Interviewer: The target is a thioesterase domain-containing protein from unclassified Desulfobacterales: MDGFKTRRVIRLKETDGAGVIFFVNYFAFAHETYELFMEEIGYSLGRIIQQESFLLPIVHAESDYHRMLKLEDSITIVLNVSRIGRTSFTVVYDYFLEDEELAATVKTVHVCVDKTTLKKRPIPEELRQALEEYEKA

The starting design is a 63-residue minibinder: GDQRLVIDFLPDGRVRVQVNDDEPLEMTLDEMLAAAEIAYRTNRTGENLLIFVEAMKEVVASQ

How does it sit?

Designer: Its first strand pairs, backbone to backbone, with the target strand running from V59 to Y65. Its helices cover the target's F22 and F23, and the loop between them reaches target D16. Every structure and outcome here is predicted, not measured.

Interviewer: On the binder, does Q3M+D8M+L49M push predicted affinity up or down?

Designer: Down, so the start remains the parent, the best design so far. M3 and M49 keep the old contacts, but M8 gives up the strand's hydrogen bond to target H60, and binder A39 slips off target F22. Either loss could contribute.

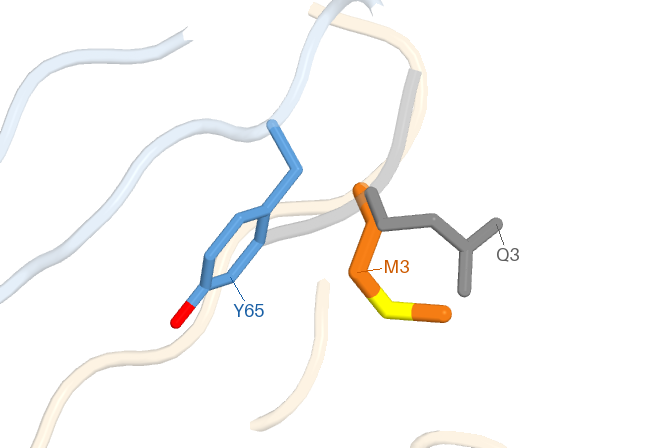
Q3M beside target Y65, with the old side chain gray, the new one orange and the target's residues blue. These views use one predicted model apiece and draw its polar contacts as dashes; the text counts only contacts that most of the models share.

Interviewer: Is it true that A36I+T45D would leave binding unaffected?

Designer: No, predicted binding rises, and this becomes the parent. In the first helix, A36 only grazes the target, whereas the larger isoleucine rests against target F22 and V24. D45, in the loop, makes little contact, so added hydrophobic packing is the likelier explanation, though neither change appears alone.

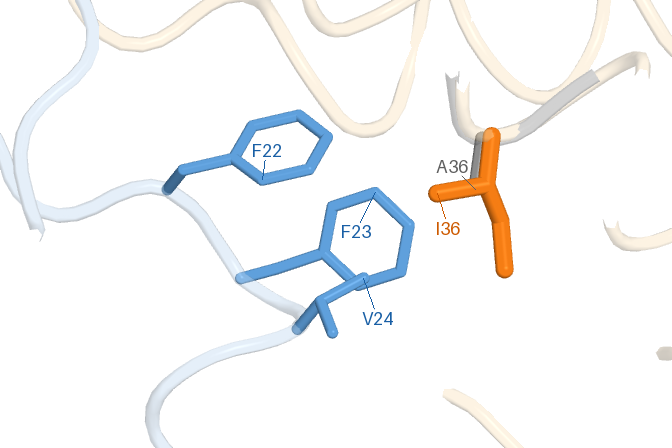
A36I with target F22, F23 and V24.

Interviewer: Rate Y40W+N43S: helps, hurts, or neutral?

Designer: Helps, by prediction, and both carry forward. Tryptophan lies against target F22 as tyrosine does. The parent's N43 only brushes target D16, while the shorter serine hydrogen-bonds to it and makes a backbone bond with target G17. Binder N48 also gains a bond to that aspartate, suggesting a better-seated loop.

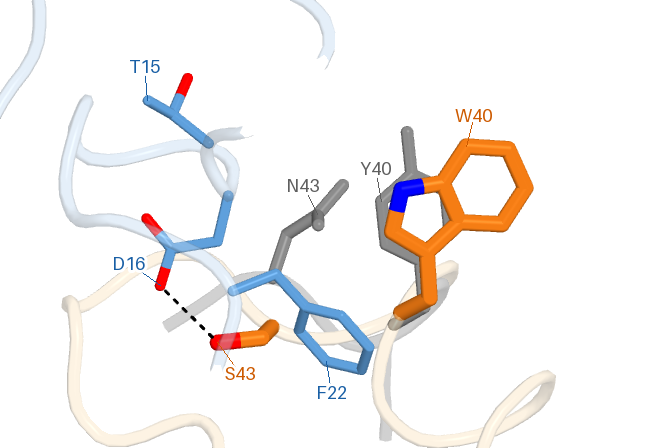
Y40W+N43S with target T15, D16 and F22.

Interviewer: What's L5Q+L49M likely to do to binding?

Designer: Likely diminish it sharply, the prediction says. From the strand, L5 contacts target F23 and F27; glutamine keeps the backbone pairing but loses the second ring. M49 retains leucine's partners, so I suspect the polar amide suits this aromatic patch poorly.

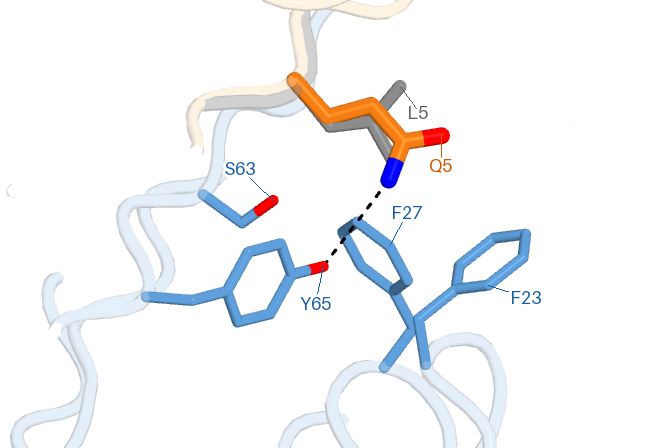
L5Q with target F23, F27, S63 and Y65.

Interviewer: What does I7A+N48L do to affinity?

Designer: Lowers the computed affinity greatly. N48, in the second helix, hydrogen-bonds to target D16 and the backbone of target I21 and F23. Leucine cannot, and settles against target F23, Y65 and M68 while binder S43 loses contacts. A7 keeps its backbone bond, though its smaller size may also matter.

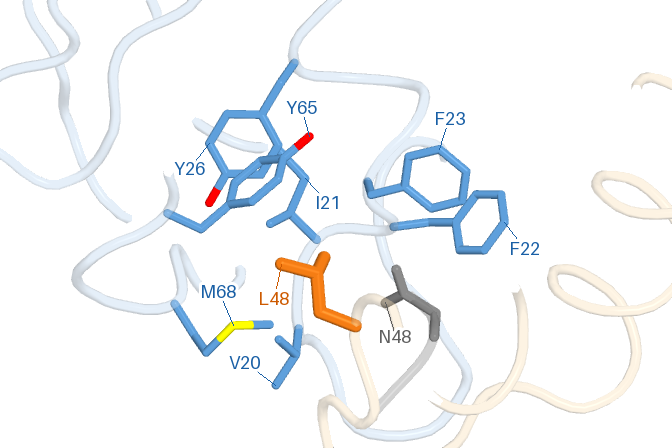
N48L amid target residues including I21, F22, F23, Y65 and M68.

Interviewer: Which way does D2E+D8F move predicted affinity?

Designer: Down. Near the binder's N-terminus, E2 preserves the hydrogen bond to target H66. F8 leans on target H60 without aspartate's hydrogen bond, which hints that packing is a poor substitute there.

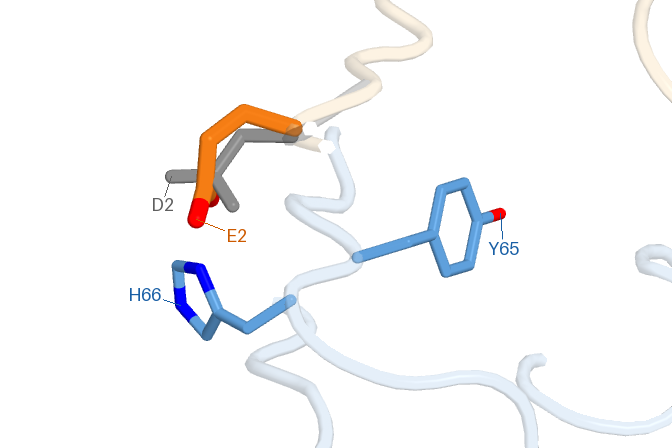
D2E with target Y65 and H66.

Interviewer: Would L5K+I7V leave binding unaffected?

Designer: No, modelled binding drops steeply. Both strand residues keep their backbone bonds, but lysine, like glutamine, loses target F27. Placing a charge among aromatic rings is probably costly too.

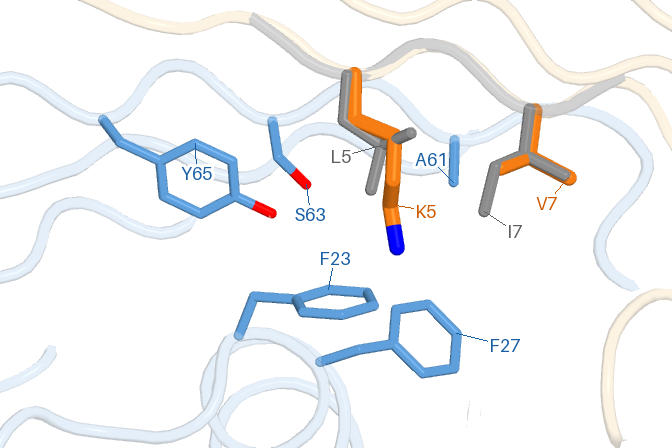
L5K+I7V with target F23, F27, A61, S63 and Y65.

Interviewer: Does F9M+A39K help, hurt, or neither?

Designer: Hurts badly, in the prediction. On the strand, M9 holds target V59 but loses phenylalanine's contact with target I58. In the helix, K39 leaves target F22, and nearby binder S43 loses its bonds to target D16 and G17. Either change could be responsible.

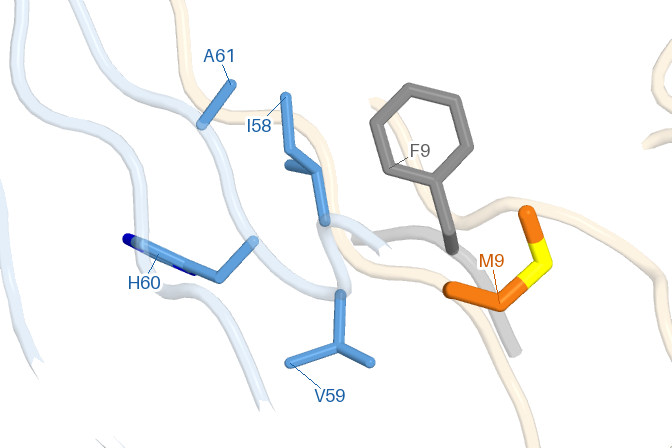
F9M with target I58, V59, H60 and A61.

Interviewer: What's the likely effect of I7R+I36V?

Designer: Much weaker predicted binding. R7 keeps its backbone bond and newly reaches target F27, while V36 still meets target F22 and V24. The contacts don't explain the drop, although burying arginine's charge might.

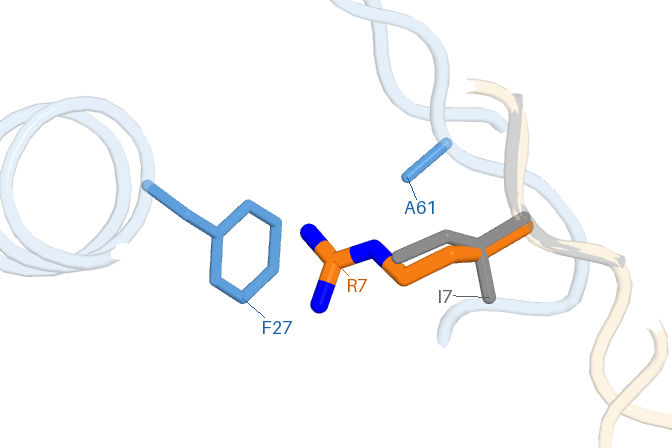
I7R with target F27 and A61.

Interviewer: What does D21E+L50Q+I51T do to affinity?

Designer: Raises the predicted affinity, giving a new parent. Loop position 21 and second-helix positions 50 and 51 have no lasting target contact before or after. Binder W40 gains contact with target T15, but any link is indirect, and the cause is unclear.

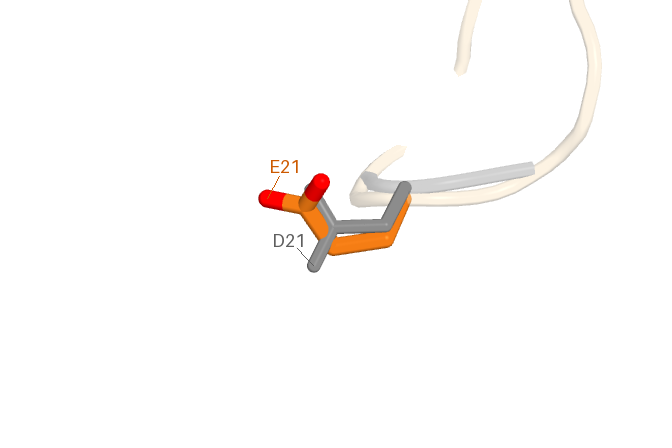
D21E, with no target residue near enough to draw.

Interviewer: Does D8E+A39V+R44K send expected affinity up or down?

Designer: Down. E8 still hydrogen-bonds to target H60, V39 still meets target F22, and K44 in the loop adds a backbone bond to target A18. Binder W40 loses target T15, but otherwise the contacts offer little explanation.

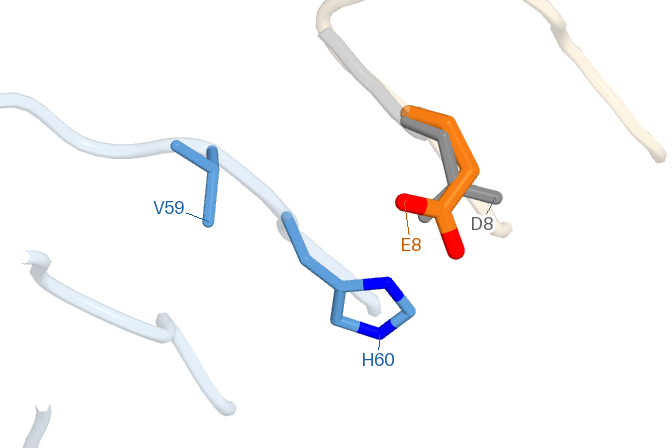
D8E with target V59 and H60.

Interviewer: Is binding unaffected by F9M+L49M?

Designer: No, it is predicted to drop. M9 again loses target I58, while M49 keeps target F23 and Y65. The fall is smaller than with F9M+A39K, suggesting that lysine adds harm of its own, though the parents differ.

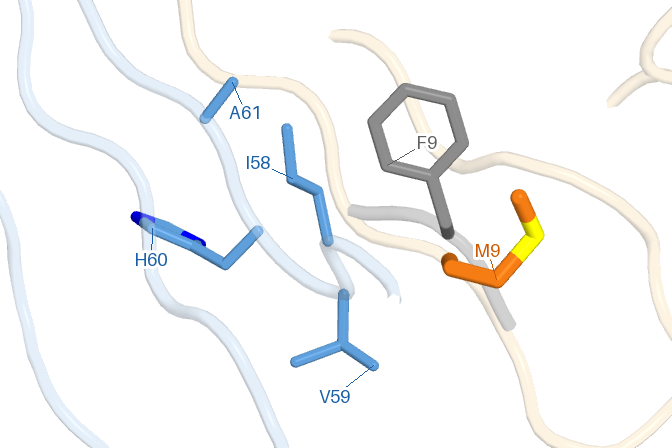
F9M beside the target stretch from I58 to A61.

Interviewer: How do you rate D2T+F9L+L49F?

Designer: It hurts modelled binding. T2 retains the bond to target H66, and F49 keeps leucine's aromatic partners. L9, like methionine, misses target I58, so phenylalanine's ring may supply the necessary reach. Binder R4 and S43 also each lose a contact.

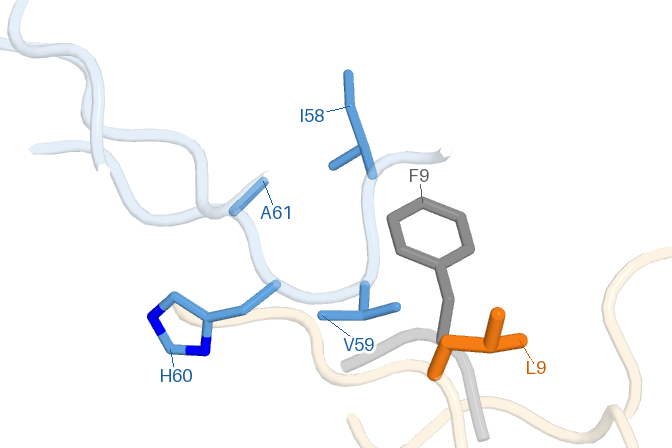
F9L with target I58, V59, H60 and A61.

Interviewer: What's R4H+S43Y likely to do?

Designer: Diminish predicted binding. On the strand, R4 forms salt bridges with target E62 and D64; mostly neutral histidine offers hydrogen bonds and packing instead. Y43 trades serine's bonds to target D16 and G17 for packing against target D16 and F22. Either trade could be unfavorable.

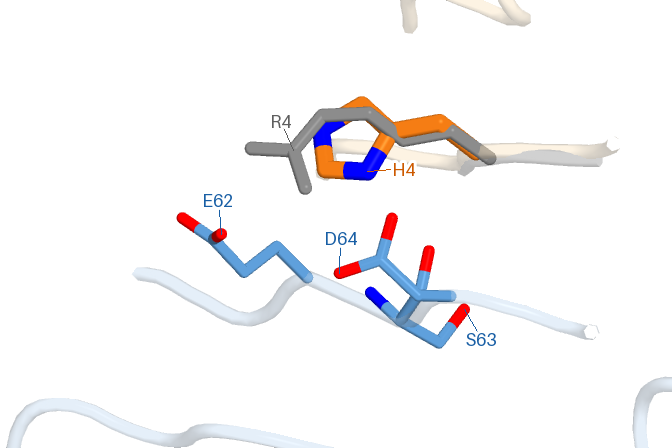
R4H with target E62, S63 and D64.

Interviewer: What does D8Y+G46P do to affinity?

Designer: Lowers it greatly, as computed. Y8 touches target H60 without the hydrogen bond. Proline, rigid and lacking a backbone NH, meets target M68 but loses glycine's bond to target D16. Binder N48 lets go of that aspartate too, so the loop may be distorted.

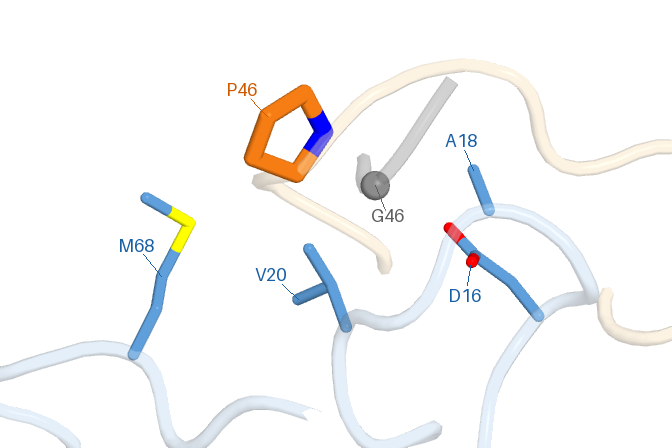
G46P with target D16, A18, V20 and M68.

Interviewer: And S43Y+E47Y: predicted affinity up or down?

Designer: Far down. Y47 lies against target M68, which glutamate only skims, but Y43 again forfeits serine's hydrogen bonds. Binder G46 and N48 also lose theirs to target D16. Two bulky rings may be more than this loop accommodates.

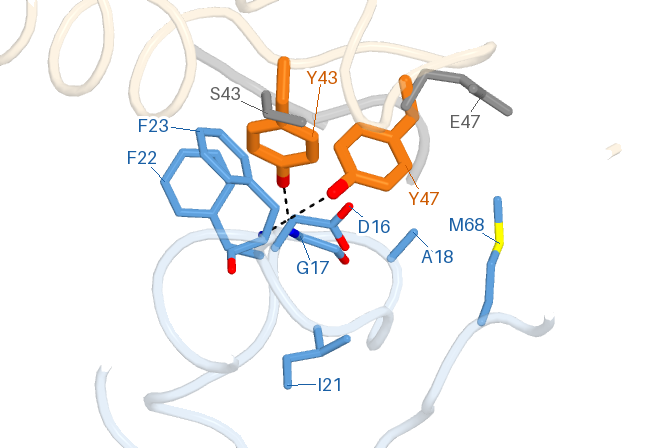
S43Y+E47Y with target residues including D16, G17, F22 and M68.

Interviewer: Which design is best overall?

Designer: The one combining A36I+T45D, Y40W+N43S and D21E+L50Q+I51T. It is predicted to bind far better than the start, with a confidently modelled interface: GDQRLVIDFLPDGRVRVQVNEDEPLEMTLDEMLAAIEIAWRTSRDGENLQTFVEAMKEVVASQ

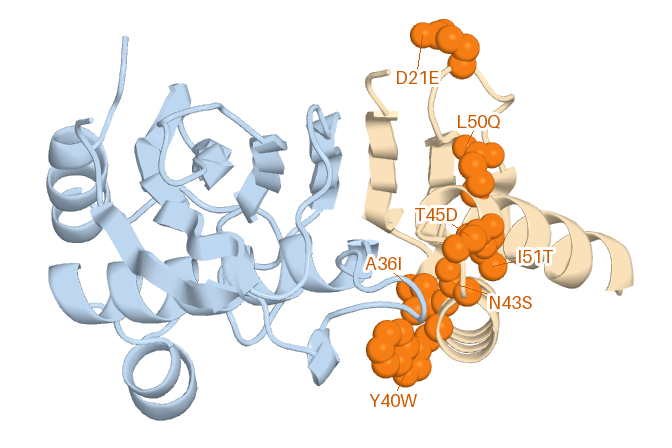
The final complex, with the target pale blue, the binder pale orange and side chains that differ from the start as orange spheres.

Interviewer: So what does this target want from a binder?

Designer: The predictions favor a paired strand carrying arginine at 4 for target E62 and D64, leucine at 5 for target F23 and F27, aspartate at 8 for target H60, and phenylalanine at 9 for target I58. On the helices, they favor hydrophobic cover: I36, A39 and W40 around target F22, and L49 and F52 against target F23. Compact S43, G46 and N48 supply hydrogen bonds around target D16.

Designs fare worse with polar or charged residues at 5, positive charge at 7 or 39, tyrosine at 43, proline at 46 or leucine at 48. Because the changes come in groups, these preferences are inferences. Broadly, the predictions favor adding packing while keeping the existing hydrogen bonds.